A nanobody against a Stappiaceae surface antigen domain

A phenylalanine projecting from a helix is the most distinctive residue of this site on the surface antigen domain-containing protein from Stappiaceae. The site also takes in neighbouring strands, a loop near the N terminus and the C-terminal tail. All structures and binding effects here are computed, not measured, and may be mistaken.

Target: MLAACSPTASVKPDAQSNTVLTNQDQRLARGAFQNALEKSMSGKSVTWKNAATGASGSITPVKTWKTSAGVYCREYRERIRLASGQSQTNKGSACRSKGGTWQTA

Starting nanobody: QVQLVESGGALVQPGGSLRLSCAASGFTLLISRMRWYRQAPGKEREWVAGMSVLLGFISYEDSVKGRFTISRDDARNTVYLQMNSLKPEDTAVYYCNVNLEDDYWGQGTQVTVSS

The predicted pose of the binder on its target:
Amino acid sequence: MLAACSPTASVKPDAQSNTVLTNQDQRLARGAFQNALEKSMSGKSVTWKNAATGASGSITPVKTWKTSAGVYCREYRERIRLASGQSQTNKGSACRSKGGTWQTA
Amino acid sequence: QVQLVESGGALVQPGGSLRLSCAASGFTLLISRMRWYRQAPGKEREWVAGMSVLLGFISYEDSVKGRFTISRDDARNTVYLQMNSLKPEDTAVYYCNVNLEDDYWGQGTQVTVSS
């Protein structure tokens, strides 16, 4: 059973009984994602940690290429650890939009 | 141990709707990037839609935007693809995918749109 975010009476969920991502977790992860893909050399990680929840992660670019349309894309590795102790490594790729943000598919 | 099982494929008329399901096990859906792909006979497998809760992305291939919606139910550890306004060119085997250390794919579910 997942805890709902809507109850305002809750002080905070028990970290070990929940797999909930907070808004701050998402902001930190998204910032690290953009920073890593924009600025990091392949192999160099950018990390994030939410001290309030204990959630953390890292983004590591792995390789970079340019499409025939001239769009830069990067493959990356992502590692996430939730406060519950659940952890996972994911792979992905993202391409740089005209607005300067990286978008994943 | 990682498993993805698609279901919900059927024969429908043009303009119809289907909801595909992808039952997932062996990994944490909440922190995964889940994707739908499709493959028509004799063609390359193509990306259709993707979702990442942590990074806040939901994205679609141009030809399905406004017609298809990816969603999930964490209690059932299941990802969905709602397909509306179906066209004959949507005919394909639909696969769900998660890219952990390795790529994992389901077996696929056949969607056929014909008069």

Numbering is sequential along each chain, not by an antibody scheme. The binder's CDR1 lies against target Leu21, Ile80, Leu82 and Gln88, CDR2 reaches the helix bearing target Phe33, and CDR3 runs beside target Lys91. Every replacement is in the binder, and each mutant is compared with the parent sequence, the best design up to that point.

1. The T28N/I31A/L55P/F57S change seems to hurt predicted binding badly. No reliable pose emerges. In the parent, binder Ile31 sits among target Leu21, Ile80 and Leu82, while binder Leu55 and Phe57 cover target Phe33. Stripping so much nonpolar surface is a plausible cause, though no replacement can be singled out.

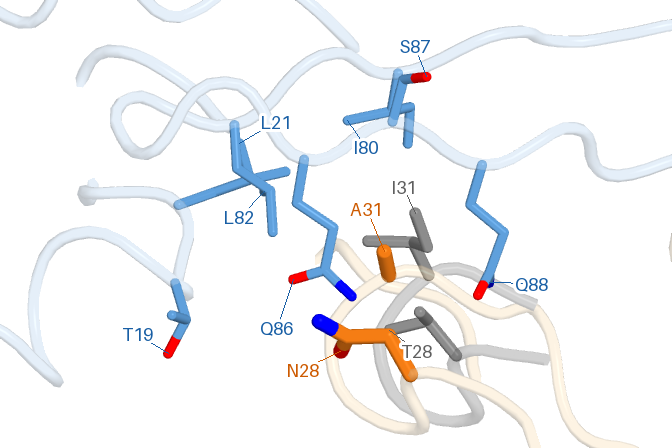
I31A and T28N near target Leu21, Ile80, Leu82 and Gln88, with old side chains gray, new ones orange and target residues blue. Each close-up shows one of several predicted models, with close polar atoms joined by dashes; some don't hold up in repeat predictions, and the text doesn't count them.

2. According to the prediction, S32T/L54Y makes the binder no better or worse at holding the target. The pose moves, and CDR1 position 32 loses its hydrogen bond to target Gln88. In CDR2, Tyr54 gives up target Leu21 and Ala29 but keeps Ile80 and hydrogen-bonds to Glu78, so gains may offset losses. The parent stays.

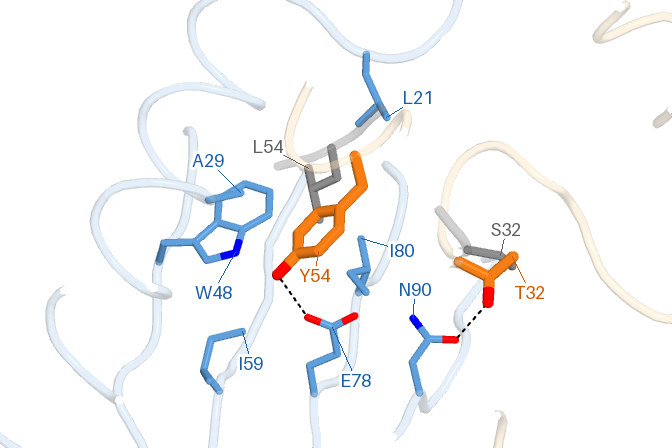
L54Y and S32T near target Glu78, Ile80 and Asn90, with the old binder laid onto the new pose.

3. Following I31F/R35K/F57S/S59D, the binder is expected to bind less tightly. Binder Phe31 leaves target Leu21 for Gln86 and Ser87, and binder Ser57 no longer reaches target Phe33. New hydrogen bonds from binder Lys35 and Asp59 to the target's tail apparently do not compensate.

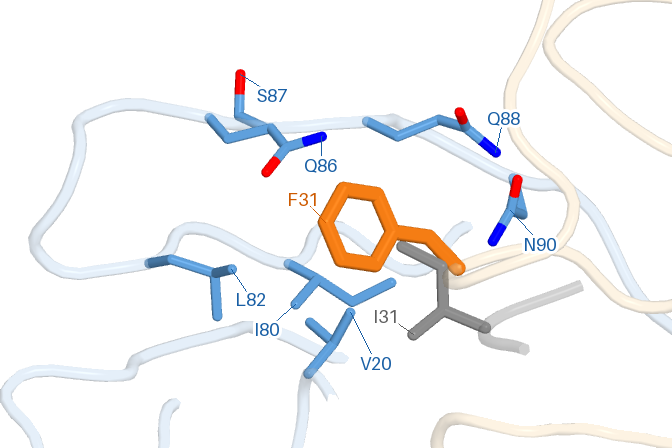
I31F among target Ile80, Leu82, Gln86, Ser87 and Gln88.

4. There is reason to expect that N99R makes binding stronger. This CDR3 position keeps its backbone pairing with target Lys91, and the longer, positive side chain adds a salt bridge to target Glu75. That probably outweighs the hydrogen bonds lost by binder Arg33 and Leu100. The mutant becomes the parent sequence.

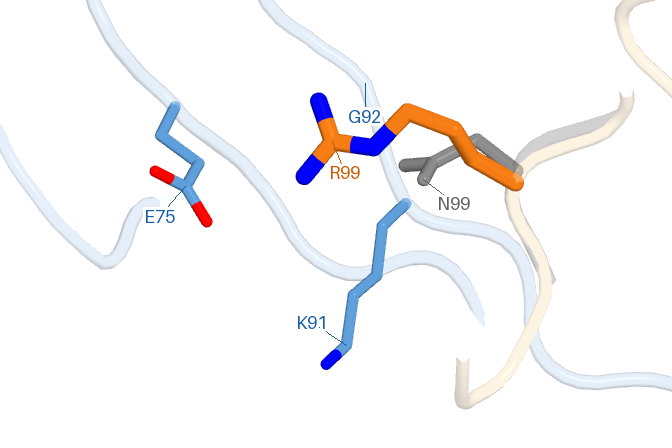
N99R beside target Glu75, Lys91 and Gly92.

5. F27L/L54K probably impairs binding, the prediction suggests. Binder Phe27 only grazed target Gln88, and Leu27 makes no lasting contact. The larger change is at binder position 54, where lysine abandons target Leu21, Ala29 and Ile80 for Gln26. A charged tip likely suits that nonpolar patch poorly.

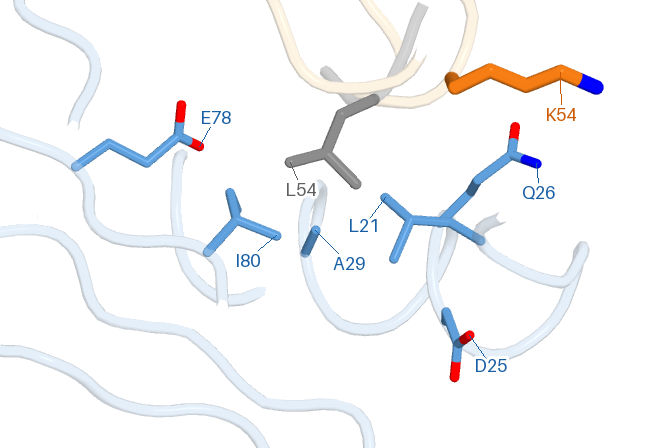
L54K near target Leu21, Gln26, Ala29 and Ile80.

6. The L30T/L54Q/S59A/L100E mutant's predicted binding falls far below the parent's. The model finds no dependable pose. Binder leucines that rested on target Val20, Leu21, Ile80 and Gln88 all turn polar together, so their separate costs are unknown.

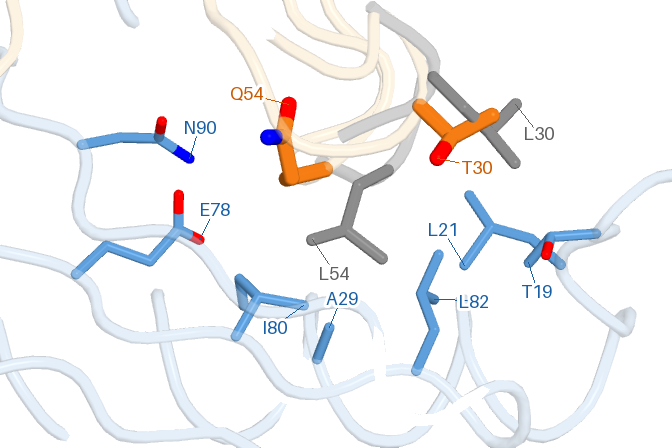
L54Q and L30T near target Thr19, Leu21, Ala29 and Ile80, with the mutant laid onto the earlier design's pose.

7. L100E alone seems to hurt modelled binding severely. In CDR3, Leu100 lay against target Gln88, and glutamate hydrogen-bonds to it instead. Meanwhile CDR1 loses contacts with target Leu21, Leu82 and Gln88. The leucine may help seat that loop, and a carboxylate is costly to shield from water.

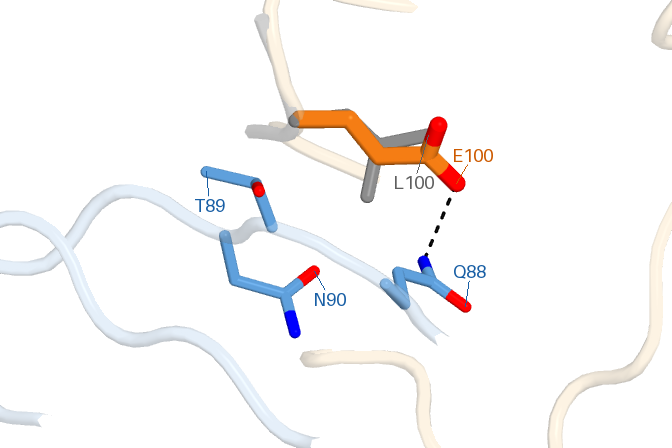
L100E beside target Gln88, Thr89 and Asn90.

8. According to the prediction, G56N leaves the binder's hold about the same. This CDR2 position goes from brushing target Arg30 to resting on Gln26. Binder Arg33 swaps the target's tail for Tyr76 and Glu78, apparently an even trade. The parent is kept.

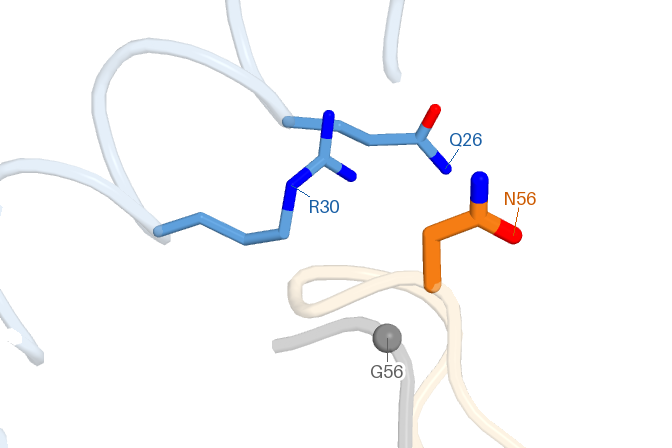
G56N near target Gln26 and Arg30.

9. Following T28I/L30R/R33H/V53I, the binder is predicted to bind more tightly. Binder Ile28 adds side-chain contact with target Leu82, Gln86 and Gln88, whereas binder Arg30 only skims the loop its leucine occupied. Binder His33 stays against target Thr104 and Ala105 without the arginine's hydrogen bonds, and binder Ile53 keeps the backbone bond to target Arg30. Credit cannot be divided, and the whole set enters the parent sequence.

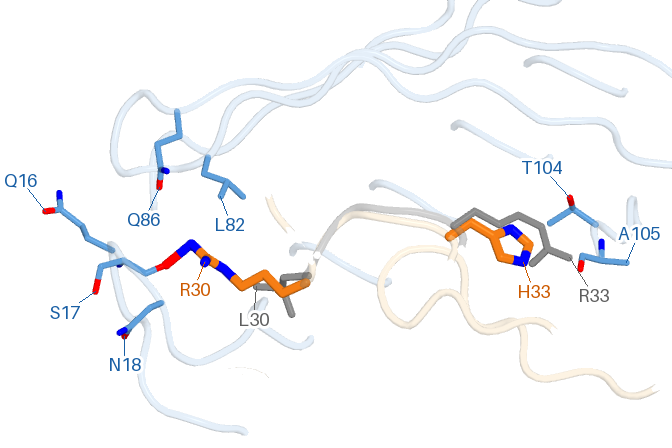
L30R and R33H with target Asn18, Leu82, Thr104 and Ala105.

10. There is reason to expect weaker binding from R35G/I53Y. Binder Tyr53 gains contact with target Leu21 and Gln26. However, binder Gly35 cannot reach target Ala105, and framework Trp47 lets go of it too. Releasing the tail may cost more than the tyrosine adds.

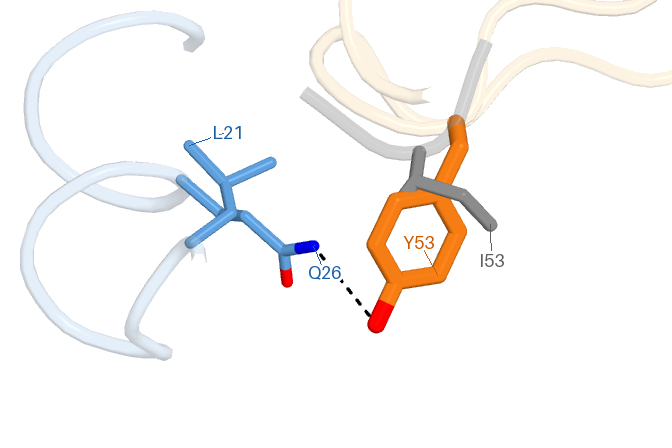
I53Y beside target Leu21 and Gln26.

11. F27L/L54D/F57I/L100S probably impairs binding heavily in the model. Binder Asp54 loses the nonpolar patch and brings a negative charge near target Glu78, where repulsion is likely. Binder Ser100 makes only faint contact around target Gln88, Ile57 loses target Phe33, and Leu27 is out of touch.

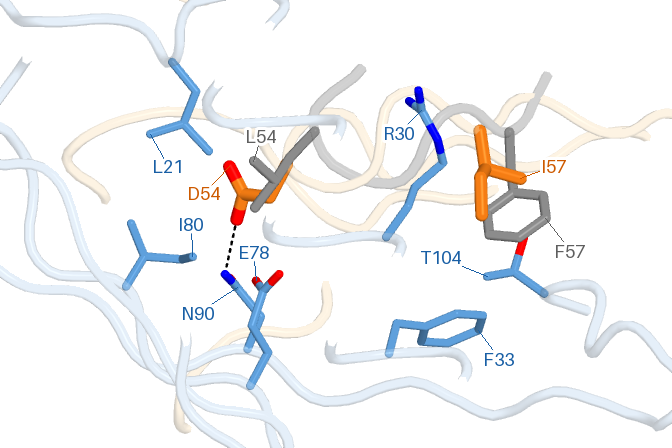
L54D and F57I near target Leu21, Phe33, Glu78 and Thr104.

12. The I31E/R35L/I53K/L54R mutant's computed binding greatly underperforms the parent's. In an altered pose, binder Lys53 forms a salt bridge with target Glu78, but binder Arg54 retains only target Gln26. Binder Glu31 puts charge against target Leu21 and Ile80, and binder Leu35 loses target Ala105. An ion pair seems poor payment for the disturbed nonpolar contacts.

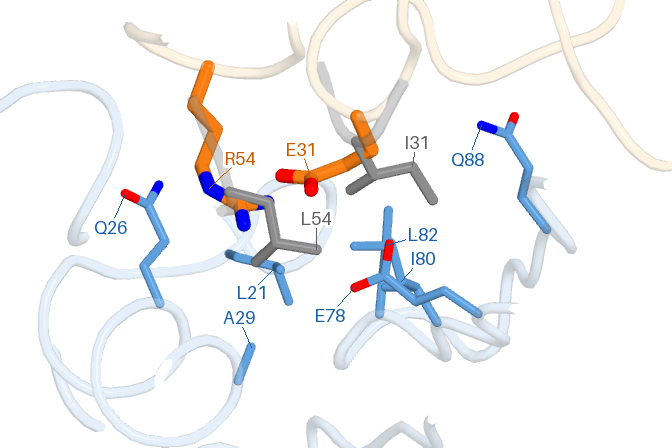
I31E and L54R near target Leu21, Gln26, Ile80 and Gln88.

13. The I28S/F57T/S59F/L100N change seems very harmful to predicted binding. Binder Ser28 and Asn100 scarcely meet target Gln88, and binder Thr57 leaves target Phe33 and Thr104, with binder Phe59 now on the latter. The binder repositions, and its Ile31 and Leu54 both come off target Leu21, which may explain the drop.

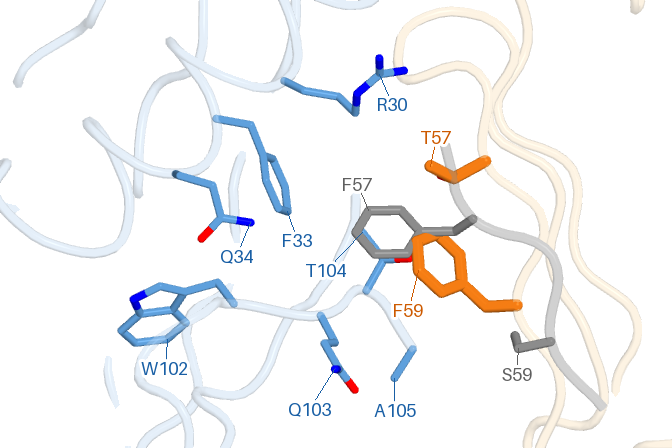
F57T and S59F near target Arg30, Phe33 and Thr104.

14. According to the prediction, I28T makes the binder neither better nor worse at holding the target. Threonine loses the side-chain contacts with target Leu82, Gln86 and Gln88 but keeps the backbone bond to Gln88. Those contacts thus appear to add little, and Ile28 alone is unlikely to explain mutant 9. The parent retains isoleucine.

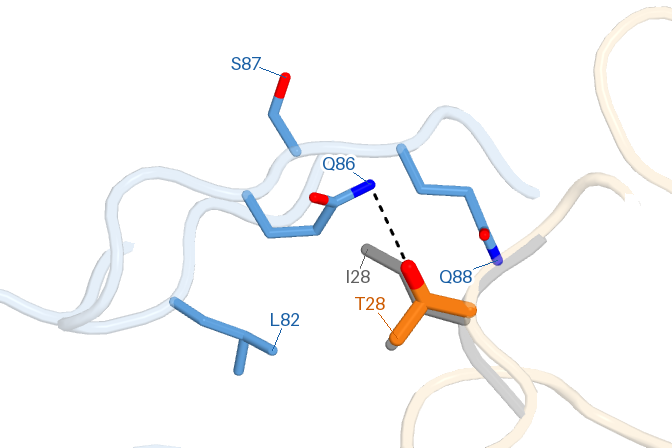
I28T beside target Leu82, Gln86 and Gln88.

15. Following I31K, the binder is expected to bind far less tightly. Lysine keeps the backbone bond to target Asn90 and lies along Ile80 and Leu82, but loses Leu21 and Gln88. Binder Ser32 also loses its bond to target Gln88. This isolated replacement suggests that the nonpolar cluster accepts charge badly.

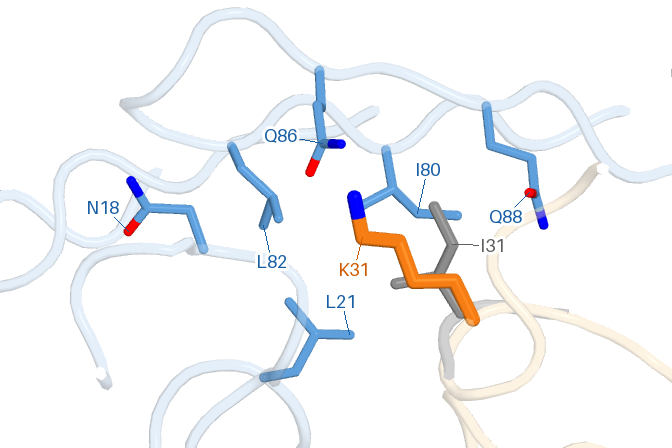
I31K among target Leu21, Ile80, Leu82 and Gln88.

16. There is reason to expect that I28T/R30L/I53G/R99E makes binding much weaker. Binder Leu30 regains target Thr19, Val20 and Leu21, and I28T was neutral alone, so suspicion falls on the others. With Gly53, CDR2 loses its backbone bonds to target Arg30. Binder Glu99 still pairs with target Lys91, but reverses the charge that earlier reached target Glu75.

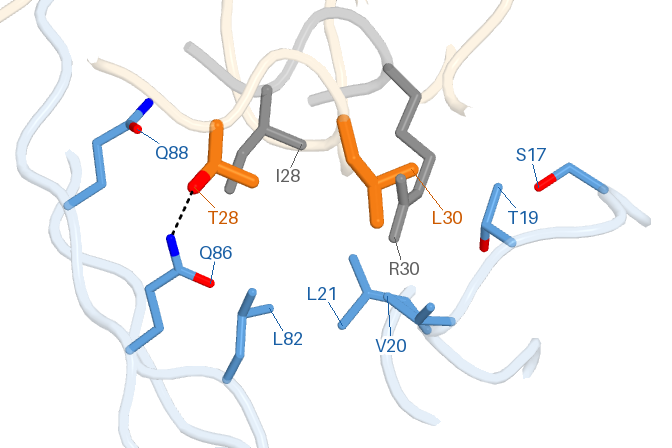
I28T and R30L near target Thr19, Val20, Leu21, Gln86 and Gln88.

17. R30L/F57V probably improves binding, by the model's estimate. Binder Leu30 settles onto target Thr19, Val20 and Leu21, which arginine only skimmed. Binder Val57 keeps target Thr104 while giving up Phe33 and Gln103, so a ring appears unnecessary here. The restored leucine is a plausible source of the gain, though it is not isolated. Both replacements join the parent sequence.

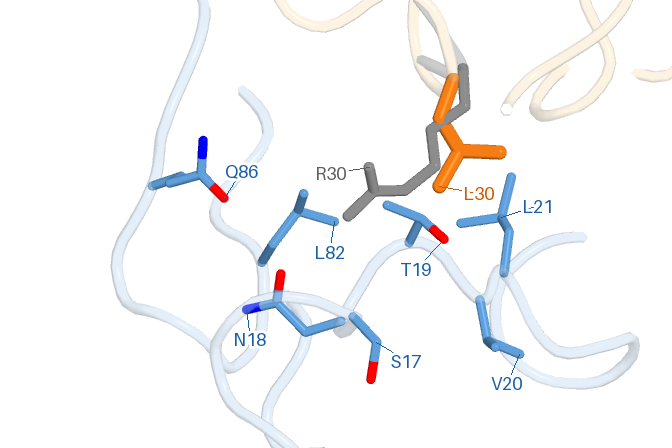
R30L against target Thr19, Val20 and Leu21.

18. The F27T/I31R/L55Q/E101D mutant's predicted binding is far poorer than the parent's. The pose changes, with binder Arg31 leaving the nonpolar cluster for target Thr19 and binder Gln55 leaving target Phe33 for Thr104. Binder Asp101 loses target Thr89, and Thr27 remains marginal. New hydrogen bonds again seem unable to replace nonpolar contact.

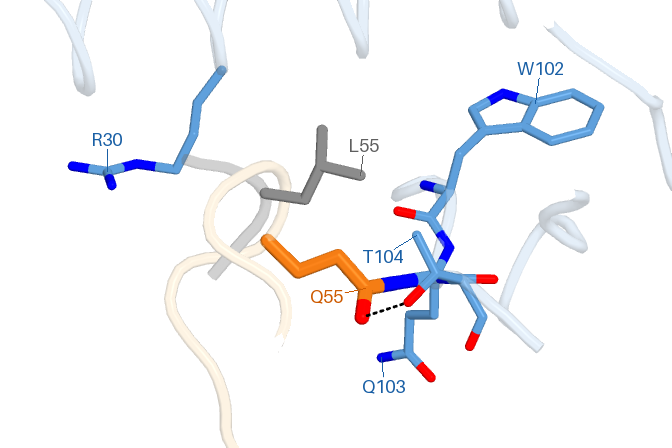
L55Q near target Arg30, Gln103 and Thr104, with the old binder laid onto the new pose.

19. The L30R/R35G/S59T/L100Y change seems to hurt computed binding sharply. Binder Arg30 hydrogen-bonds to target Thr19 and Gln86 but loses Val20 and Leu21. Binder Gly35 and Thr59 loosen the grip on target Ala105, while Tyr100 still lies on target Gln88. The damage may be shared between the loop and the tail.

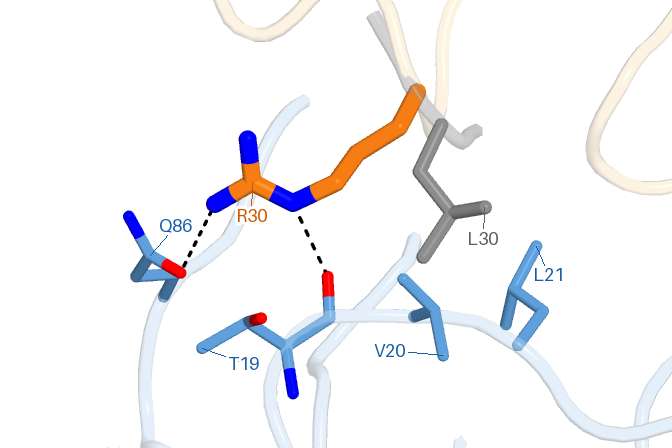
L30R near target Thr19, Val20, Leu21 and Gln86.

The best design overall is mutant 17, which carries T28I/R33H/V53I/F57V/N99R relative to the start. It is predicted to bind far better than the starting nanobody, with a confidently modelled interface.

Final nanobody: QVQLVESGGALVQPGGSLRLSCAASGFILLISHMRWYRQAPGKEREWVAGMSILLGVISYEDSVKGRFTISRDDARNTVYLQMNSLKPEDTAVYYCNVRLEDDYWGQGTQVTVSS

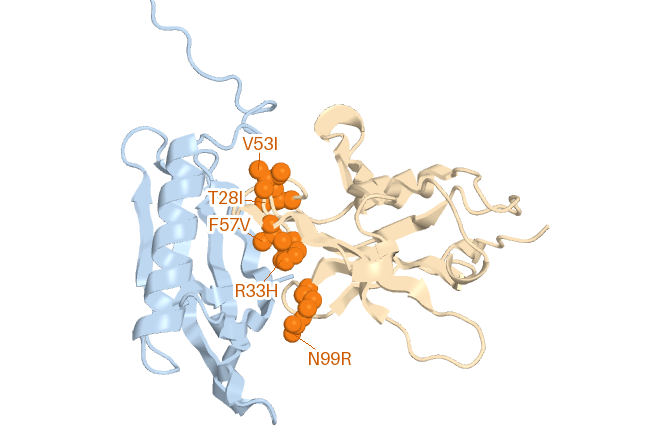
The final complex, with the target pale blue, the binder pale orange and side chains that differ from the start as orange spheres.

The predictions favor a binder that covers the target's nonpolar surface with aliphatic side chains. Binder Ile31 and Leu54 share target Leu21 and Ile80, binder Leu30 lies on the Thr19 to Leu21 loop, and binder Leu55 covers target Phe33. Binder Leu100 rests on target Gln88, which also hydrogen-bonds to CDR1. At binder position 99 they favor arginine over asparagine, although its salt bridge to target Glu75 is not among the final contacts and the backbone pairing with Lys91 is what persists. They also favor keeping target Thr104 and Ala105 enclosed by binder His33, Arg35, Trp47, Val57 and Ser59.

There is some latitude in the binder: position 28 accepts threonine or isoleucine, 56 accepts asparagine, and 54 takes tyrosine alongside S32T. The clearest things to avoid are lysine at 31 and glutamate at 100, each very costly alone. Charge at 54 and loss of Arg35 also look unfavorable, though only in combined mutants. On this target, a new hydrogen bond or salt bridge is seldom predicted to repay lost nonpolar contact.